# Design review: a nanobody against a Bacteroidota polymerase beta nucleotidyltransferase domain-containing protein

Target sequence, possibly one domain of the protein: MIKLSIPPQKHFDHYLFGSILYSENPSDIDIAIIYDKKFISLQDAIHYRHKLIERLSEFTPLEIDTILLSKEEEIEVEFLSNAKHLKI

Starting nanobody (VHH): QLQLVESGGGLVQPGGSLRLSCEASGSTSRIRFTAWYRQAPGKQRELVAWILTSGAIRYADSVKGRFTISRDNAKNTVYLQMNSLRPEDTAIYYCAAGRRGFSFSDLHWGKGTPVTVSS

Co-folded model of the target and the binder:
């Protein structure tokens, strides 16, 4: 599936990154999940990630690899701002 | 199961150079993210640089142009070449790594290697 849609989830943002943005034959799907830790605990963010992977796995045979970070962690490390990404 | 061992720290004069190494062992096959952090006495730990297996690299503004991060996949080792060292670079330098599916709240950490820049 070359288009991947994630239903909006309050206090979460989702970004594609990695080879799927450049290749017609990517080996996996990389998703960065950013949560707002003012409202979402780390444990709840991890739980949401597991459910999201289960849901998305129904639409693709590719392995889904996620990276989880809070908004504050992204400000500190600039993971997405230094990589090509697509908000989904 | 993943272990990170830093080495290469020491005492150096201002303007000098050091090369830090972070050797990974154990469950290394899925490492995606490796970073150097540092912590000076009485200060919060701060990012210095990170590298992805894709080749993407980020430096903190305070070290741009002076430090270089690199990786040798055959040795499972990430390096930090530190040039033009200043007293404010004095800190314990920590290696951190994330495997596939990691969160930034749950990185694997080494024990650190001290660097002192003093005349």
């Amino acid at each position: 599936m070359i288009k991947l849609s994630i239903p909006p989830q309050k206090h979460f943002d989702h970004y594609l990154f990695g080879s799927i943005l450049y290749s017609e034959n990517p080996s996996d799907i990389d998703i960065a999940i950013i949560y707002d830790k003012k409202f979402i605990s780390l444990q709840d963010a991890i739980h949401y990630r597991h459910k999201l992977i289960e849901r998305l796995s129904e639409f693709t045979p590719l392995e889904i690899d996620t990276i989880l970070l809070s908004k504050e962690e992204e400000i500190e490390v600039e993971f997405l701002s230094n990589a090509k990404h697509l908000k989904i | 199961q993943l272990q990170l061992v830093e080495s290469g720290g020491g005492l150096v004069q201002p303007g000098g150079s050091l090369r830090l190494s972070c050797e990974a062992s154990g469950s290394t096959s899925r490492i995606r993210f490796t970073a150097w952090y540092r912590q000076a006495p009485g200060k919060q730990r701060e990012l210095v640089a990170w590298i992805l297996t894709s080749g993407a690299i980020r430096y903190a503004d305070s070290v741009k142009g002076r430090f270089t991060i690199s990786r040798d996949n055959a040795k499972n080792t990430v390096y930090l070449q530190m040039n033009s060292l200043r007293p404010e670079d004095t800190a314990i330098y920590y290696c951190a790594a994330g495997r596939r599916g990691f969160s930034f709240s749950d990185l694997h950490w080494g024990k650190g290697t001290p660097v002192t820049v003093s005349s």

The site spans the target's I64 to L69 strand, an acidic patch at D28, D30, E63 and D65, and a hydrophobic surface around V77 and F79. The binder's CDR3 pairs with the strand, its CDR1 arginines meet the acids, and its CDR2 covers the hydrophobic surface. Numbering is sequential along each chain and follows no antibody scheme. All structures and binding outcomes are computed predictions rather than measurements.

## G101N

For G101N, predicted affinity is up. Binder G101 hydrogen-bonds through its backbone to target R49, D65 and T66. Asparagine keeps those bonds and adds its own to the side chain and backbone of T66. A compact side chain plausibly uses space that glycine leaves empty. This mutant becomes the parent sequence.

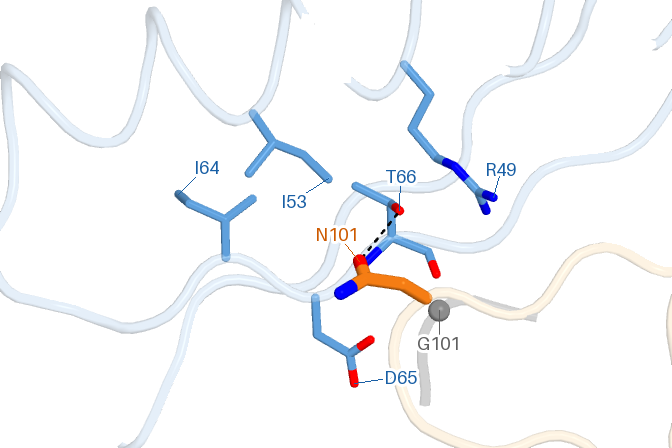
Binder edit G101N, with the old residue gray, the new one orange, and target R49, I53, I64, D65 and T66 blue. Here and below, any dashes link polar atoms that lie close in one sampled model; a bond that most other predictions lack is treated as absent in the text.

## R100N + F104I

The predicted verdict on R100N + F104I is essentially unchanged binding. Binder R100 lies against target E63 and D65 and forms a salt bridge with E63, whereas asparagine only grazes them. Binder I104 keeps the backbone bond to target L68 but loses phenylalanine's contact with I67 and F79. The contacts do not explain why these losses are tolerated. The parent sequence stays.

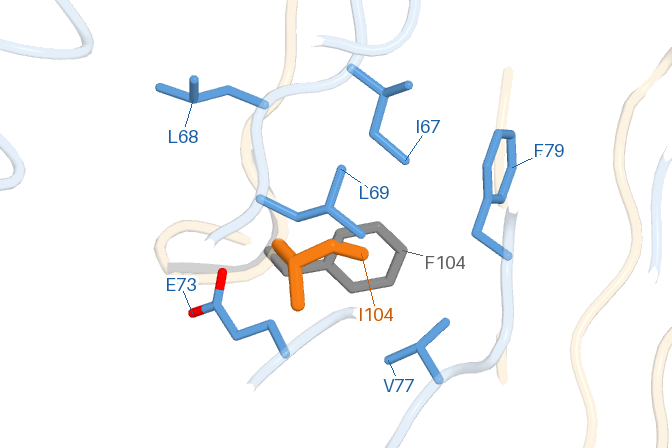
Binder edit F104I among target I67, L68, L69, E73, V77 and F79.

## F33L + S103A

Binding-wise, F33L + S103A is predicted to be improved. Binder position 33 goes from no stable contact to brushing target F79, while alanine rests on target L68 as serine does. Elsewhere, binder L47 gains contact with target E76, and binder F102 loses its bond to target R49. Alanine may better suit a nonpolar neighbour, but neither edit is tested alone. Both enter the parent sequence.

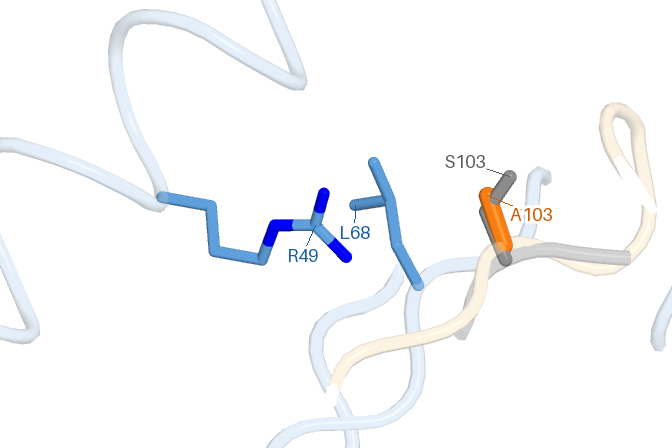
Binder edit S103A beside target R49 and L68.

## R30K + R32L

For R30K + R32L, predicted affinity is sharply down. Binder K30 loses arginine's salt bridge to target E63, and binder L32 trades bridges to target D30 and D65 for contact with I67. A nonpolar contact seems a poor substitute for charge pairing at this acidic patch. Neither edit is kept.

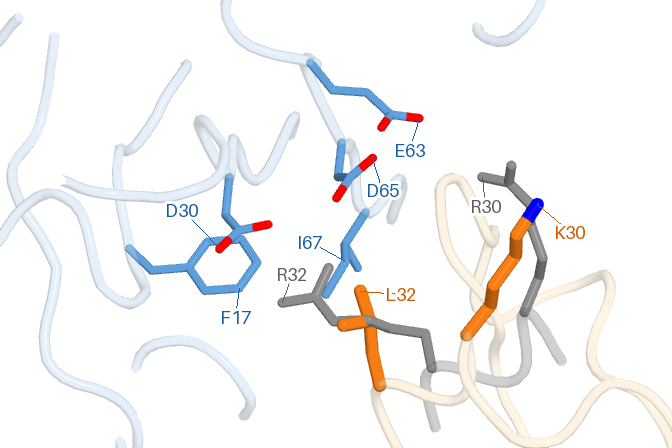
Binder edits R30K + R32L with target F17, D30, E63, D65 and I67.

## F104L

The computed verdict on F104L is greatly reduced binding. Leucine keeps the backbone bond to target L68 and touches L69, E73 and V77, but gives up the ring's reach to I67 and F79. That loss is not a full explanation, since isoleucine makes the same contacts in R100N + F104I without a net penalty. The parent sequence retains F104.

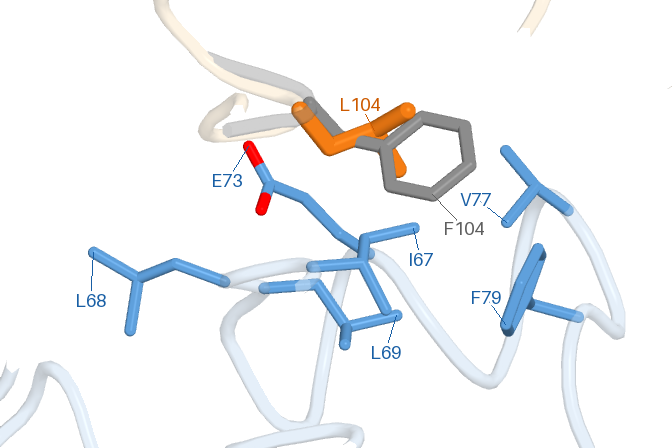
Binder edit F104L among target I67, L68, L69, E73, V77 and F79.

## R58K

In modelled binding, the R58K mutant is about unchanged. Like arginine, lysine lies against target E78 and N82 and forms a salt bridge with E78, suggesting that either long, positive side chain serves. The edit is not carried forward.

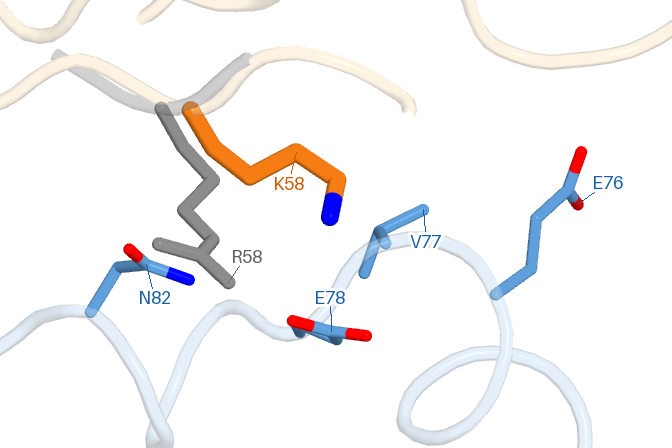
Binder edit R58K near target E76, V77, E78 and N82.

## S54D

For S54D, predicted affinity is flat. Neither serine nor aspartate holds a lasting target contact from this CDR2 position, which probably explains why the added charge matters little. The parent sequence stays.

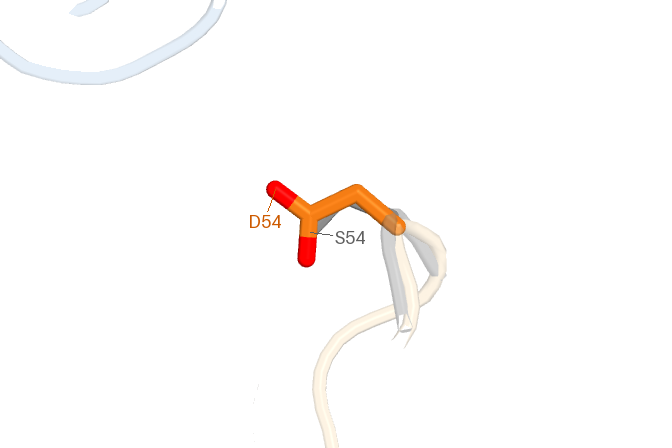
Binder edit S54D, with no target residue near enough to draw.

## F102G

The predicted verdict on F102G is much weaker binding. Binder F102 rests on target I67 and pairs its backbone with L68. The mutant cannot be placed reliably, so its contacts are unknown. Glycine removes the ring and may also loosen the CDR3 segment that follows the target strand. F102 is retained.

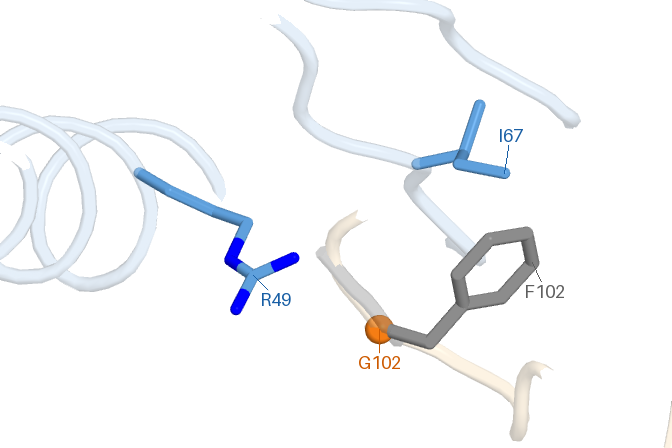
Binder edit F102G beside target R49 and I67.

## S54D + R58K

Binding-wise, S54D + R58K is expected to be about unchanged. Binder D54 now grazes target Y22, and K58 preserves the salt bridge to target E78, though with less packing there. Two individually neutral edits remain neutral together, and neither is adopted.

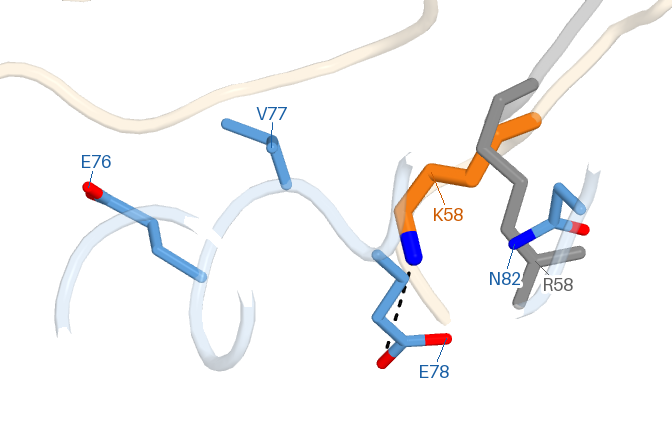
Binder edit R58K with target E76, V77, E78 and N82.

## R58Y + N101L

For R58Y + N101L, predicted affinity is steeply down. No dependable bound arrangement emerges. Tyrosine removes the charge that pairs with target E78, and leucine cannot make asparagine's side-chain bonds to target T66. Lost charge or poor steric fit could be responsible, but the edits cannot be separated. Both are dropped.

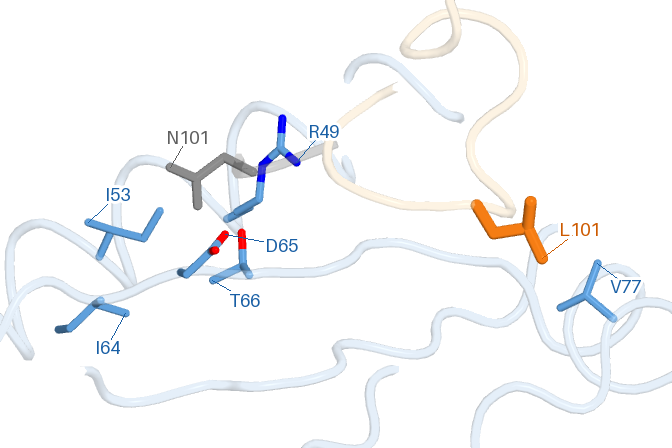
Binder edit N101L, overlaid on the parent's pose, with target R49, I53, I64, D65, T66 and V77.

## L52Y + F104W

The computed verdict on L52Y + F104W is improved binding. Binder L52 touches only target F79, while tyrosine also reaches F17 and I67. Binder W104 keeps phenylalanine's contacts with target I67, L69, V77 and F79, and the backbone bond to L68. Larger aromatics plausibly cover this hydrophobic surface more fully, although binder L47 loses target E76. Neither edit can take sole credit, and both join the parent sequence.

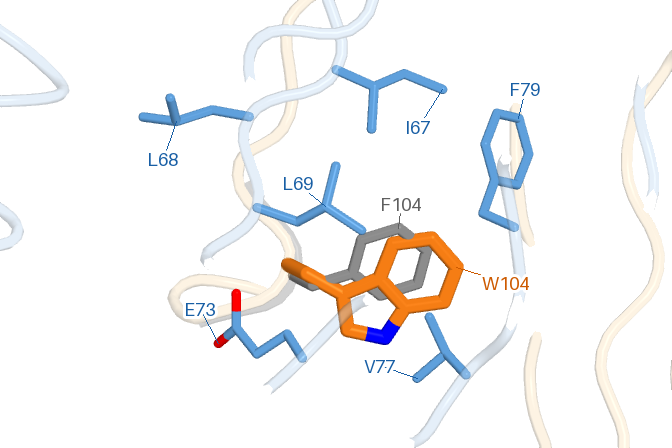
Binder edit F104W among target I67, L68, L69, E73, V77 and F79.

## N101V

In predicted binding, the N101V mutant is about unchanged. Valine gives up the position's hydrogen bonds and instead leans on target R49 and I53, while binder R100 picks up a backbone bond to target T66. Nonpolar packing and shifted backbone pairing appear to compensate. The parent sequence keeps N101.

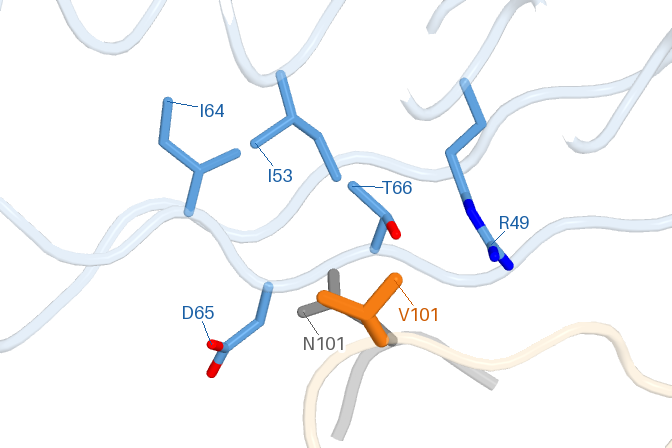
Binder edit N101V near target R49, I53, I64, D65 and T66.

## R30Y + S105F

For R30Y + S105F, predicted affinity is far down. In the parent sequence, R30 pairs with target E63, while S105 sits against target L42 and hydrogen-bonds to E73. The mutant's placement is uncertain. Phenylalanine may crowd a spot suited to a small polar residue, but tyrosine could also contribute. Neither edit is kept.

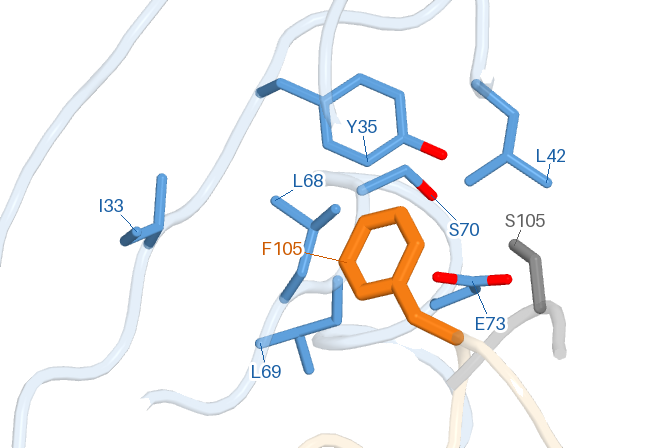
Binder edit S105F, overlaid on the parent's pose, with target I33, Y35, L42, L68, L69, S70 and E73.

## W50I

The modelled verdict on W50I is greatly reduced binding. Binder W50 hydrogen-bonds to the backbone of target V77 and lies against F79 and N82, whereas isoleucine only contacts V77. Binder Y52 also loses target F17 and I67, and binder F102 loses its backbone bond to target T66. The indole therefore seems to support nearby contacts as well as its own. W50 stays.

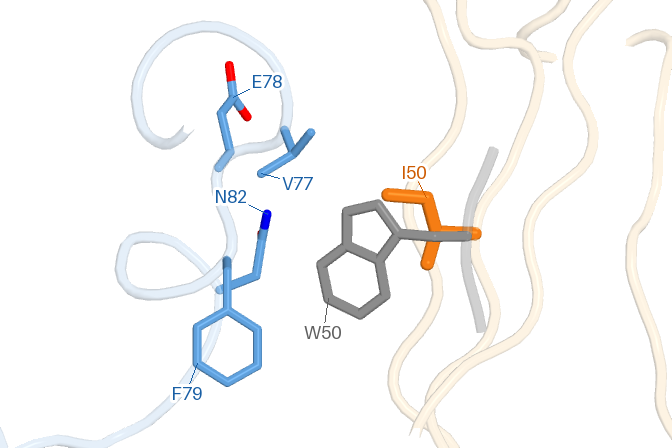
Binder edit W50I beside target V77, E78, F79 and N82.

## R32S + Y52F

Binding-wise, R32S + Y52F is predicted to be impaired. Serine loses the salt bridges to target D30 and D65, while phenylalanine preserves tyrosine's contacts with target F17, I67 and F79. The missing charge is the likelier cause, though the edits are not isolated. The parent sequence stands.

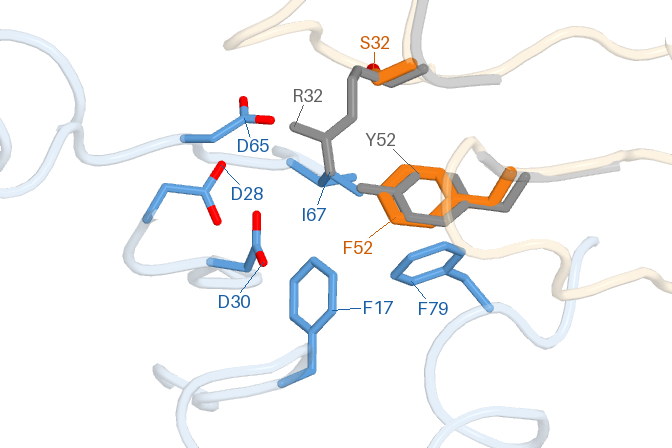
Binder edits R32S + Y52F with target F17, D28, D30, D65, I67 and F79.

## R100T

For R100T, predicted affinity is flat. Threonine still touches target D65 but loses the packing and salt bridge with E63. Together with R100N + F104I, this suggests that the bridge is dispensable. The edit is not adopted.

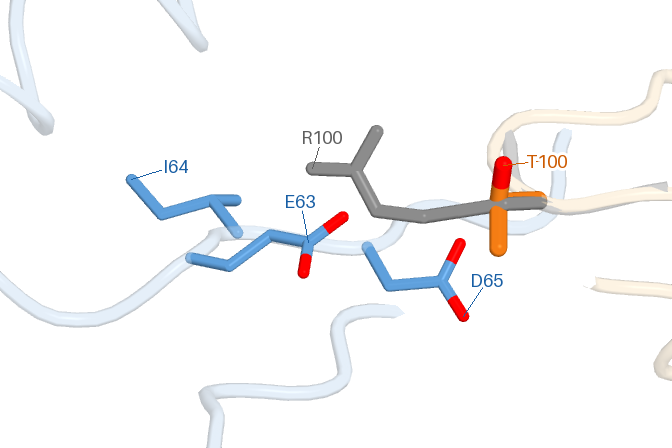
Binder edit R100T beside target E63, I64 and D65.

## R30K

The predicted verdict on R30K is essentially unchanged binding. Lysine loses the bridge to target E63, and binder R32 loses target D30 while keeping D65. This points to R32L as the main liability in R30K + R32L, although the parent sequence differs. R30 is retained.

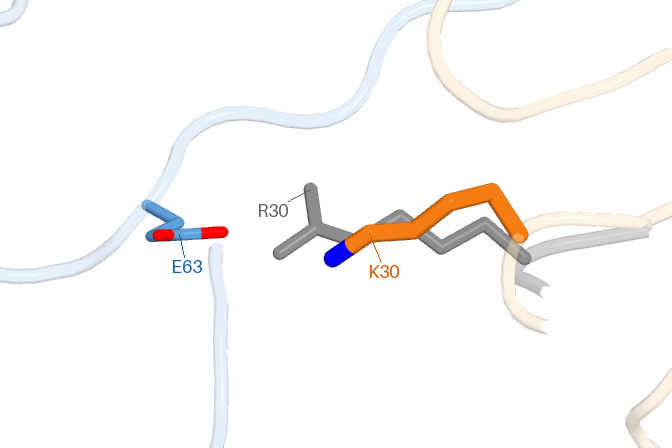
Binder edit R30K near target E63.

## The resulting design and what the target favors

The best design carries F33L + L52Y + G101N + S103A + F104W: QLQLVESGGGLVQPGGSLRLSCEASGSTSRIRLTAWYRQAPGKQRELVAWIYTSGAIRYADSVKGRFTISRDNAKNTVYLQMNSLRPEDTAIYYCAAGRRNFAWSDLHWGKGTPVTVSS

It is predicted to bind far better than the starting nanobody, with a confidently modelled interface.

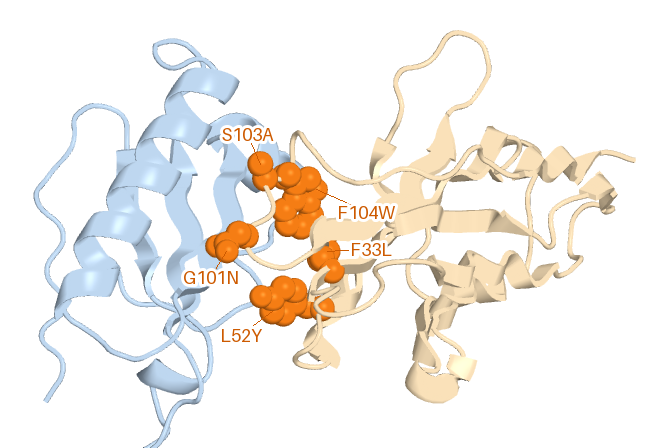
The final complex, with the target pale blue, the binder pale orange and the side chains that differ from the start as orange spheres.

The predictions favor a CDR3 whose backbone pairs with target T66 and L68. Along it, they favor a compact side chain at binder position 101 (asparagine or valine), phenylalanine at 102 and an aromatic at 104. Small residues at 103 and 105 fit the results, though the evidence comes from paired edits.

In CDR2, they favor W50 and an aromatic at 52 over the target's hydrophobic surface, with arginine or lysine at 58 facing target E78. At the acidic patch, binder R32 appears to be the charge that matters most, while the salt bridges from binder R30 and R100 can each be spared.

The predictions argue against F102G, W50I and F104L, and against the pairs that remove R32. R58Y + N101L and R30Y + S105F are also best avoided, although the responsible edit in each remains unresolved.